The target is a UTRA domain-containing protein from Neptunomonas, possibly a single domain of it.

Target sequence: MQKNVTAKQVVRHLQSAIKLGQLDSGDKLPSERVLSEQLGTTRVTIREALKTLESDGLIFRSNRRGWFVNTRRISYNPSRSGFYMDYVAEQGFVPFSKQLSFEQVSANAELASIFGIDEGTPIARLSRIRGVDGRPVYVETIYLNMALLPDILQCDLSRSVSEVVKGHYAFEYAANHFDIRVGTLSDDQAAQLYAPLNFNCLTISRTVKNQHQQVFEYDLEYWRHDVLSLNFSIDQ

Starting minibinder: MNKEEKKRFKKMKKEFKEDLKELQKDLDNGKSILEILEELIKRYKEKVKKFGLEDLPFTTKVTFQSGKDSIKLTVDNK

Modelled complex:
Amino acid sequence: MQKNVTAKQVVRHLQSAIKLGQLDSGDKLPSERVLSEQLGTTRVTIREALKTLESDGLIFRSNRRGWFVNTRRISYNPSRSGFYMDYVAEQGFVPFSKQLSFEQVSANAELASIFGIDEGTPIARLSRIRGVDGRPVYVETIYLNMALLPDILQCDLSRSVSEVVKGHYAFEYAANHFDIRVGTLSDDQAAQLYAPLNFNCLTISRTVKNQHQQVFEYDLEYWRHDVLSLNFSIDQ
Amino acid sequence: MNKEEKKRFKKMKKEFKEDLKELQKDLDNGKSILEILEELIKRYKEKVKKFGLEDLPFTTKVTFQSGKDSIKLTVDNK
């Protein structure tokens, strides 16, 4: 008599294998066919279980190469961490950045309110995908007040916006207001990050004032929920 | 820490677990992570003072780690 192996049972089996170290961080999982044979169930059931594990952040899909056990999380402290390229490298990751666009746009009502400018005012928008070890982990959009940062569109911001703003424009990042929440990746963001539709994200926004109390930068970051830990220290 | 200080530390952590449950519920109900962190620090320092531990050298690490349906808040002391 054949027992009916459910997707929930497959999920529990693979969770245990990861917890007990039978599948280590970064390991490639067996193919769907092999798992189906090993666990005595259909490939449809295996696929359902793998999507649940992906949603839970235990595994990820690597661009047509199959399924992998998720790796350790990037640690981030908004109060202490430097810019992306440095703080991930300090943790032993190999960072990359892929610029999507850098162009002038018209401020909508929300951006106009944030910057204290009129709706329709030209501002700069930088959009990019960033990642570690060949894996994209977040997308960001950075808005910059062009009136305060003349010729910013001609600058190379690929390494760091703050290095250029501090060095070329002599602005301080004098006040940083962060808002950090759970969200859901848009369809485009999910595609860019090789995530399933409706995948949860950690949204980090930052509004920056210079030493003259002028808002010159507004950042929006959308991180896969399974790659980042926010870590803070309280000293006695 | 001597034995008495370790005993007070253990009692403080046990009592602080109820605060963590409340903060986890607030986080689940949509309060921002930075608001939760601010309240956590306030309550934690009140507990450290209540148990006479404010002069001991330890560091407390607070982690927010997102999952499928919620953010998990954990607190570790060293």
């Amino acid at each position: 008599m054949q027992k009916n192996v459910t997707a929930k049972q497959v999920v529990r089996h693979l969770q245990s294998a990861i917890k007990l170290g039978q599948l280590d961080s970064g390991d490639k999982l067996p193919s769907e066919r092999v798992l189906s044979e090993q666990l005595g169930t259909t490939r449809v059931t295996i696929r359902e279980a793998l999507k649940t594990l992906e949603s839970d952040g235990l595994i990820f899909r690597s661009n047509r190469r199959g399924w992998f056990v998720n790796t350790r999380r990037i640690s981030y402290n908004p109060s202490r961490s430097g810019f992306y390229m440095d703080y991930v490298a300090e943790q032993g990751f190999v960072p990359f950045s892929k610029q999507l666009s850098f162009e002038q746009v018209s401020a909508n009502a929300e951006l106009a309110s944030i910057f204290g400018i009129d709706e329709g005012t030209p501002i700069a928008r930088l959009s990019r995908i960033r990642g570690v070890d060949g894996r994209p982990v977040y997308v960001e959009t950075i808005y910059l007040n062009m009136a305060l940062l003349p010729d910013i569109l001609q600058c190379d911001l690929s390494r760091s916006v703050s290095e250029v703003v501090k060095g070329h424009y002599a602005f301080e990042y004098a006040a940083n207001h962060f808002d950090i929440r759970v969200g859901t990746l848009s369809d485009d963001q999910a595609a860019q990050l090789y995530a399933p539709l409706n995948f949860n994200c950690l949204t980090i926004s930052r509004t920056v004032k210079n030493q003259h109390q002028q808002v010159f930068e507004y950042d929006l970051e959308y991180w896969r929920h399974d790659v980042l830990s926010l870590n803070f220290s309280i000293d006695q | 820490m001597n034995k008495e200080e370790k005993k007070r530390f253990k009692k403080m952590k046990k009592e602080f677990k109820e605060d963590l449950k409340e903060l986890q519920k607030d986080l689940d109900n949509g309060k921002s992570i930075l608001e939760i962190l601010e309240e956590l620090i306030k309550r934690y320092k009140e507990k450290v003072k209540k148990f006479g531990l404010e002069d001991l050298p330890f560091t407390t690490k607070v982690t927010f780690q997102s999952g499928k349906d919620s953010i998990k808040l954990t607190v570790d002391n060293k």

All structures here are computer models, so every effect on binding is a prediction and none is a measurement.

Q: Binder Gln65, on the first strand, rests against target Arg73 and hydrogen-bonds to target Ser229. What does Gln65→Glu do to binding?

A: Nothing notable; predicted binding holds steady, and the starting design remains the baseline. Glu65 keeps both contacts and also packs against Ser229. It is shaped like glutamine, and its negative charge brings no evident benefit beside the arginine.

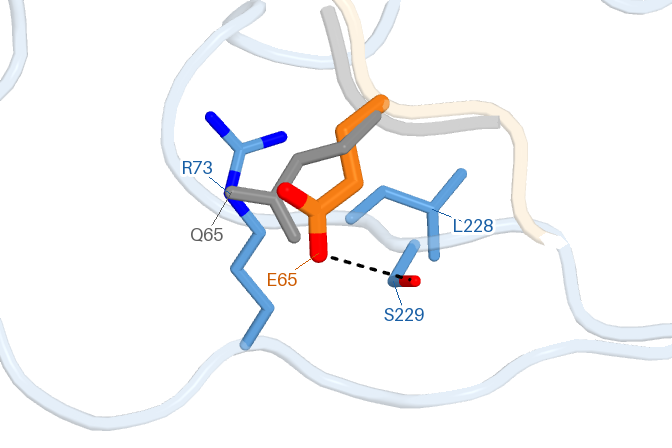
Gln65→Glu beside target Arg73 and Ser229, with the old side chain gray, the new one orange and target residues blue. These views use one predicted model apiece and draw its polar contacts as dashes; the description keeps to bonds found in a majority of the models.

Q: Binder Ser32, in the loop before the second helix, only grazes target Asp179, Ile180 and Arg181. Is Ser32→Asn worth pursuing?

A: Yes, it is predicted to bind better and becomes the baseline. Asn32 lies against Asp179 and hydrogen-bonds to the backbone of Ile180. The longer amide probably reaches polar groups along this target strand that serine could not.

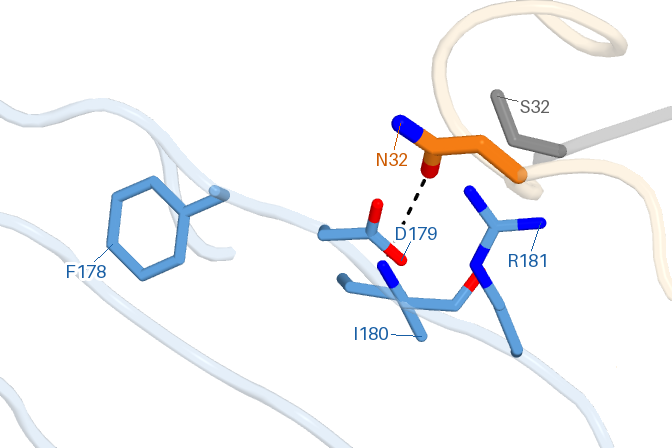
Ser32→Asn with target Phe178, Asp179, Ile180 and Arg181.

Q: Binder Lys31, in the same loop, brushes target Ile180 and Arg181, while Thr63, on the first strand, hydrogen-bonds to target Asn231. True or false: Lys31→Tyr/Thr63→Leu would favor binding.

A: False; predicted binding is far worse, and the pair is dropped. The model cannot place this variant reliably, so its contacts are unknown. Leucine lacks threonine's hydrogen-bonding hydroxyl, but either swap could be responsible.

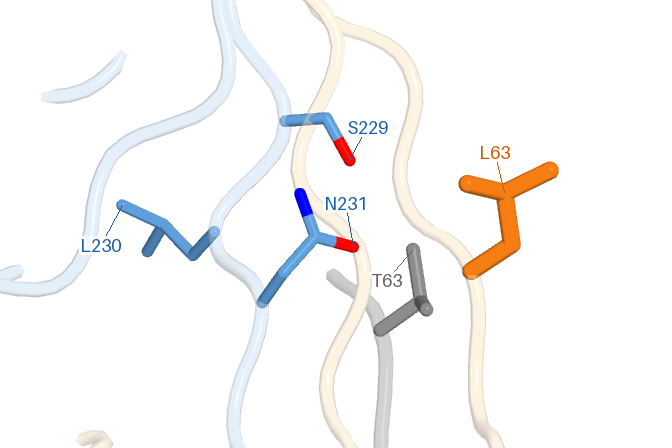
Thr63→Leu, overlaid on the earlier design's pose, with target Ser229, Leu230 and Asn231.

Q: Binder Gly67, in the loop between the strands, makes only glancing contact with target Asp56. Could you help me understand how Gly67→Ser affects recognition?

A: Predicted recognition improves, and this is the new baseline. The Ser67 backbone hydrogen-bonds to target His225. Binder Lys68 gains a salt bridge to Asp56 and Asn32 a hydrogen bond to the target Phe178 backbone, although Gln65 loses hold of Ser229. Serine is less flexible than glycine and may settle the loop in a useful shape.

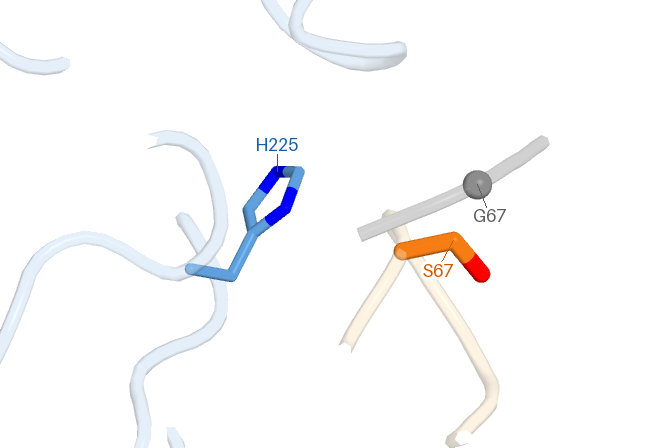
Gly67→Ser beside target His225.

Q: Binder Asn32 hydrogen-bonds to the backbone of target Phe178 and Ile180, and Thr60, on the first strand, pairs its backbone with target Ile234. Would you keep Asn32→Lys/Thr60→Val or drop it?

A: Drop it; predicted binding suffers badly. Val60 preserves the pairing, but Lys32 gives up the amide's bonds and puts positive charge near target Arg181. Binder Gly30 and Ile33 also lose their backbone bonds to that strand. Repulsion is a plausible cause, though this round cannot separate the swaps.

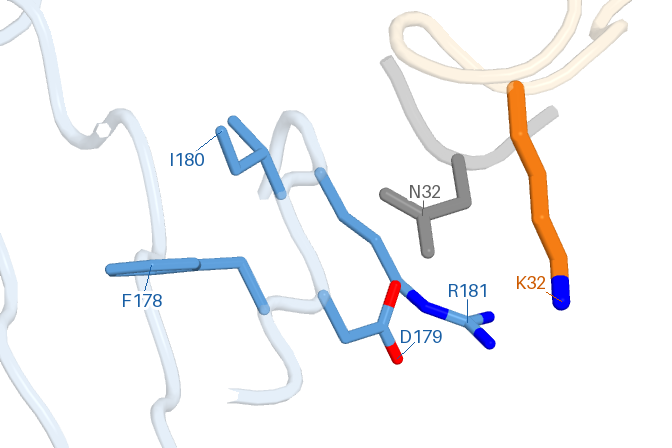
Asn32→Lys with target Phe178, Asp179, Ile180 and Arg181.

Q: On the binder's first strand, Gln65 leans on target Arg73, while Ser66 hydrogen-bonds to Arg73 through its backbone and to the backbone of target His225. What does Gln65→Ile/Ser66→Ala do to binding?

A: It weakens predicted binding, so the baseline stands. Ile65 packs against Arg73 and Ser229, and Ala66 keeps the Arg73 bond, but the bonds from binder positions 66 and 67 to His225 disappear. Isoleucine may suit its polar neighbours poorly, although neither swap is tested alone.

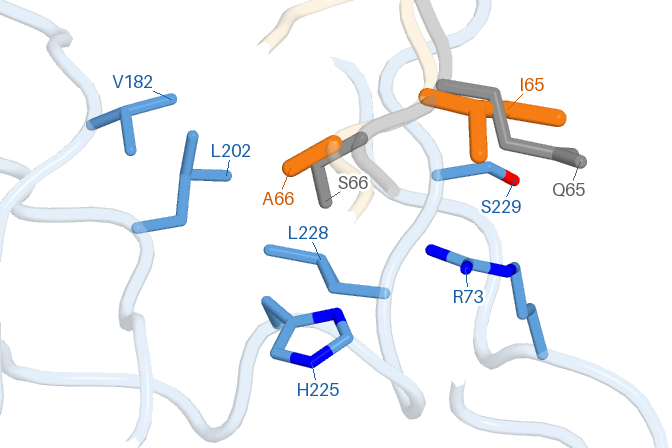
Gln65→Ile/Ser66→Ala with target Arg73, His225 and Ser229.

Q: Binder Phe58, in the loop before the first strand, sits against target Gln236. Is Phe58→Tyr worth pursuing?

A: No, it is predicted to bind worse and is set aside. Tyr58 retains the packing and adds hydrogen bonds to Gln236, so the contacts don't explain the decline.

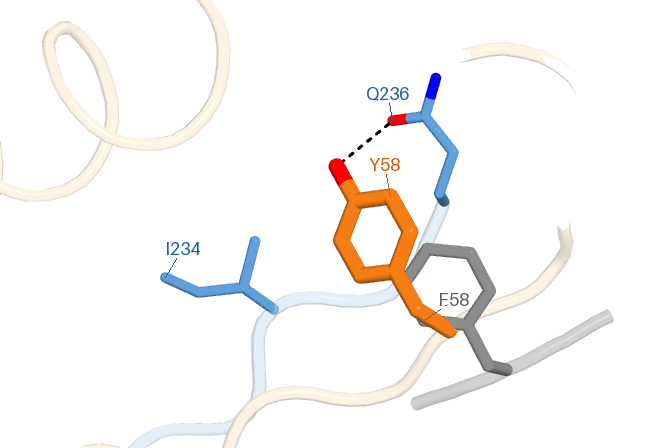
Phe58→Tyr with target Ile234 and Gln236.

Q: Binder Leu37, in the second helix, touches target Phe232. Val62, on the first strand, pairs its backbone with Phe232 and packs against target Ile234. True or false: Leu37→Val/Val62→Ala would favor binding.

A: False; predicted binding falls sharply, and the pair is discarded. Val37 still touches Phe232 and Ala62 keeps its backbone pairing, but position 62 no longer reaches Ile234. The binder's Lys68 salt bridge also goes. Shrinking both side chains probably leaves this hydrophobic patch underfilled.

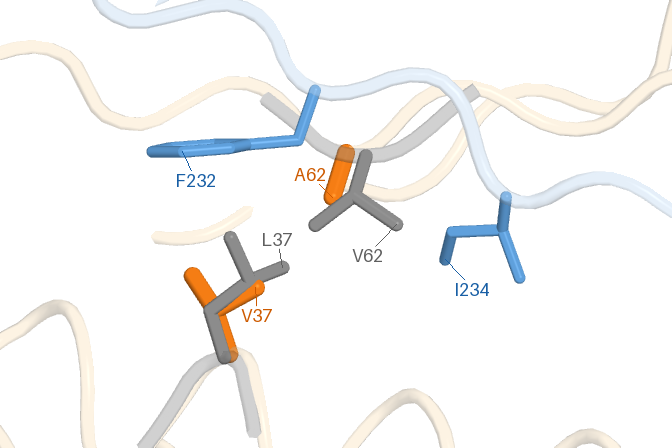
Leu37→Val/Val62→Ala with target Phe232 and Ile234.

Q: Binder Leu37 meets target Phe232, and Ser66 hydrogen-bonds to target Arg73 and His225. How does Leu37→Tyr/Ser66→Ala affect recognition?

A: Recognition is predicted to improve, and both swaps join the baseline. Tyr37 packs against Phe232, perhaps covering it better with its broad ring. Ala66 keeps the backbone bond to Arg73 and rests on His225. Positions 66 and 67 again lose their bonds to His225, so those seem dispensable. Neither swap can take sole credit.

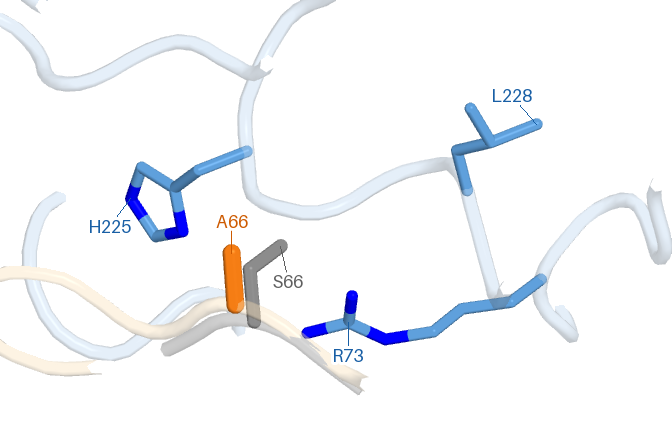
Ser66→Ala with target Arg73 and His225.

Q: Binder Ile33, in the second helix, pairs its backbone with target Ile180 and packs against Ile180 and target Leu230. Ser70, in the loop between the strands, has no stable target contact. Would you keep Ile33→Val/Ser70→Gly?

A: Keep it; predicted binding improves, making this the baseline. Val33 holds Ile180 but loses Leu230, and Gly70 skims target Val182 and Asn200. Binder Ile71 gains packing on target Arg181 and Leu202. Glycine may let the loop turn more closely against the target, though the swaps' separate effects are unknown.

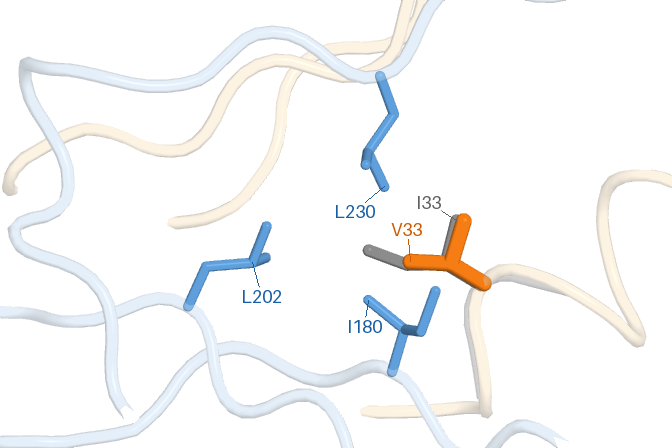
Ile33→Val with target Ile180, Leu202 and Leu230.

Q: Binder Leu34, in the second helix, nestles among target Pro78, Phe178, Ile180 and Phe232. What does Leu34→Met do to binding?

A: Little changes in the prediction, and Leu34 stays. Methionine touches the same residues, suggesting that this pocket accepts either hydrophobic side chain of roughly this size.

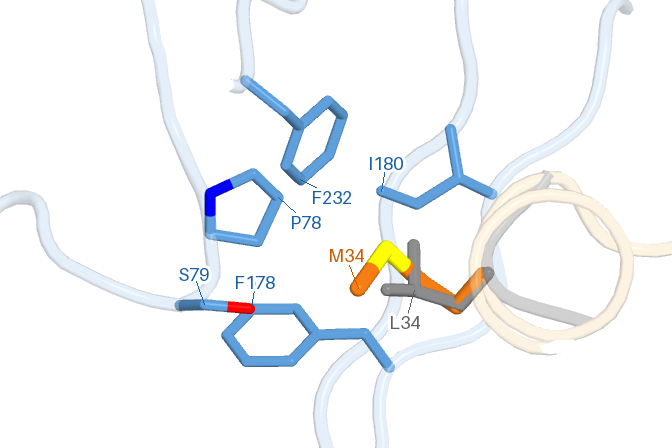
Leu34→Met with target Pro78, Phe178, Ile180 and Phe232.

Q: Binder Thr60 pairs its backbone with target Ile234. Ala66 bonds to target Arg73 through its backbone and lies against target Leu202 and His225. Is Thr60→Ile/Ala66→Glu worth pursuing?

A: No, it is predicted to bind far worse and is dropped. Ile60 adds packing on Ile234, while Glu66 touches target Val182 and His225 and hydrogen-bonds to the Leu202 backbone. Binder Ser67 loses a backbone bond to target Asn200. Burying a charge in these partly hydrophobic surroundings may be costly. However, both variants that replace Thr60 fare badly, so that swap is also suspect.

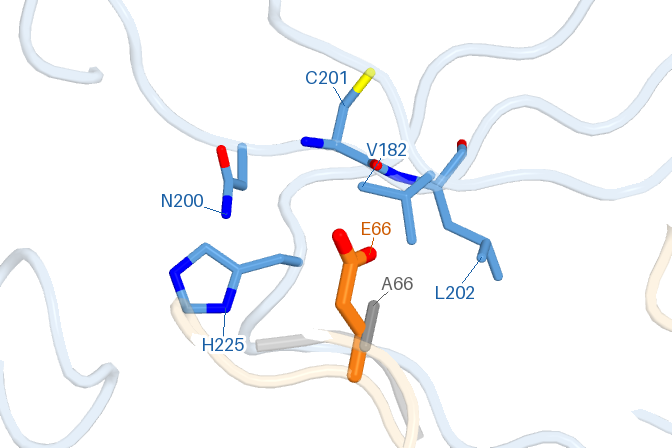
Ala66→Glu with target Val182, Asn200, Leu202 and His225.

Q: Binder Lys61, on the first strand, makes only faint contact with target Phe232. True or false: Lys61→Met would favor binding.

A: False; it is predicted to weaken binding, and Lys61 stays. Met61 spreads across target Asn231, Phe232 and Ser233, while Ser67 loses its bond to Asn200. Methionine may be a poor match for the polar asparagine and serine.

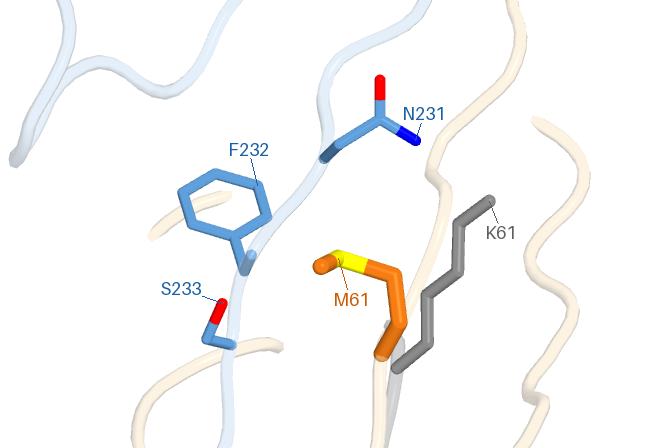
Lys61→Met with target Asn231, Phe232 and Ser233.

Q: Binder Leu40, in the second helix, is just within reach of target Ile234. What effect does Leu40→Ile have on recognition?

A: Predicted recognition looks essentially the same, so the baseline holds. Ile40 remains peripheral, which probably explains the tolerance. Binder Tyr37 and Tyr44 pick up contact with Ile234 without clear benefit.

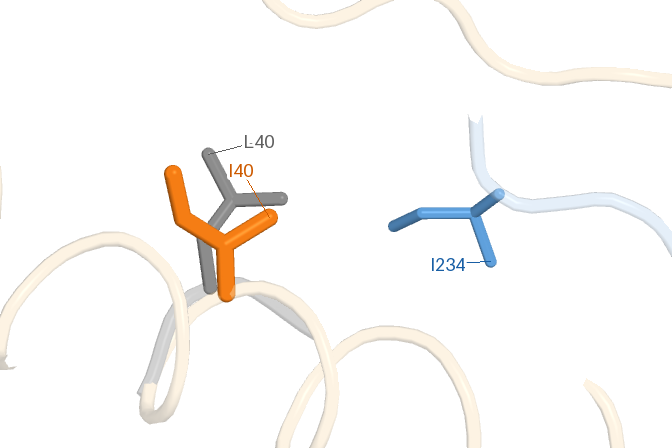
Leu40→Ile beside target Ile234.

Q: Binder Ala66 sits against target Leu202 and His225, its backbone bonded to target Arg73. Would you keep Ala66→Tyr or drop it?

A: Either way; predicted binding hardly shifts, and alanine stays. Tyr66 keeps the Arg73 bond, packs on target Val182, Asn200 and His225, and hydrogen-bonds to Asn200. Binder Ser67 and Lys68 lose their own bonds to Asn200, and the salt bridge to target Asp56 breaks. A large ring fits, but gains and losses seem to cancel.

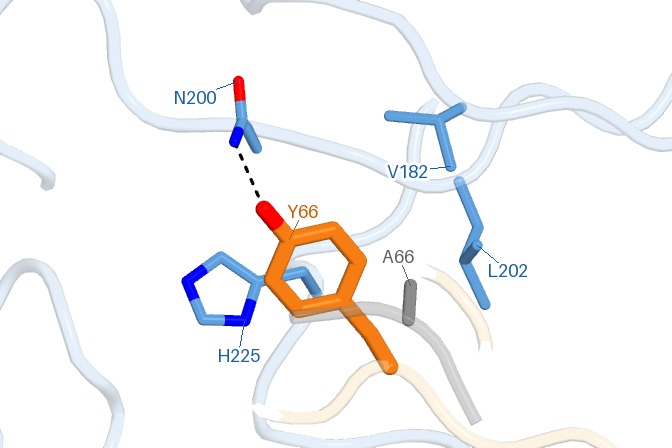
Ala66→Tyr with target Val182, Asn200, Leu202 and His225.

Q: Binder Tyr37 packs against target Phe232. What does Tyr37→His do to binding?

A: Predicted binding stays about level, and Tyr37 is retained. Histidine also packs against Phe232, suggesting that a smaller ring suffices and the tyrosine hydroxyl matters little.

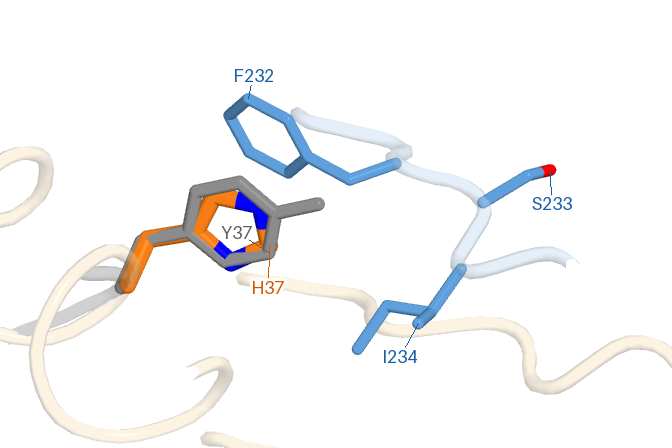
Tyr37→His with target Phe232, Ser233 and Ile234.

Q: Which design comes out best?

A: The baseline carrying Ser32→Asn/Ile33→Val/Leu37→Tyr/Ser66→Ala/Gly67→Ser/Ser70→Gly. It is predicted to bind far better than the starting design, with a confidently modelled interface.

Final sequence: MNKEEKKRFKKMKKEFKEDLKELQKDLDNGKNVLEIYEELIKRYKEKVKKFGLEDLPFTTKVTFQASKDGIKLTVDNK

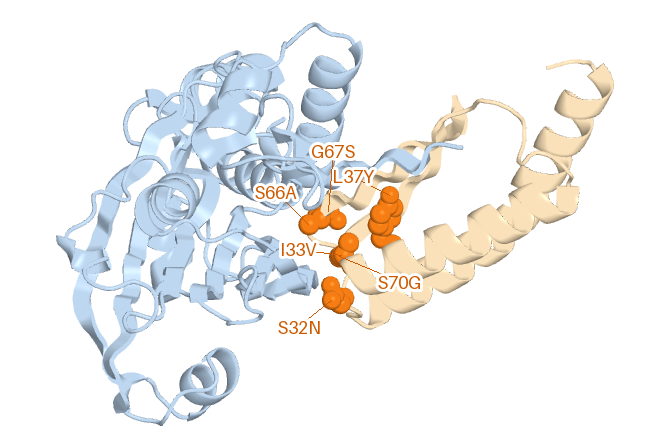
The whole final complex, with the target pale blue, the binder pale orange and side chains that differ from the start shown as orange spheres.

Q: What does this target want from a binder?

A: The predictions favor a strand whose backbone pairs with target Leu230, Phe232 and Ile234, here through binder Phe64, Val62 and Thr60. Polar Thr59, Thr63 and Gln65 meet target Asp235, Asn231 and Ser229. Hydrophobic side chains at binder positions 33, 34, 41, 62 and 64 cover the patch around target Ile180, Leu230, Phe232 and Ile234, with leucine or methionine at 34 and a neighbouring tyrosine or histidine ring at 37.

On the flanks, the models favor asparagine at binder position 32 to bond with the target backbone, and serine at 67 in a loop where Lys68 reaches target Asp56. Position 66 accepts alanine or tyrosine.

They disfavor tyrosine at binder position 58 and methionine at 61, even though both add contacts. Paired swaps suggest, less firmly, avoiding positive charge at 32, negative charge at 66, hydrophobic replacements at 60, 63 or 65, and shrinking 37 and 62 together.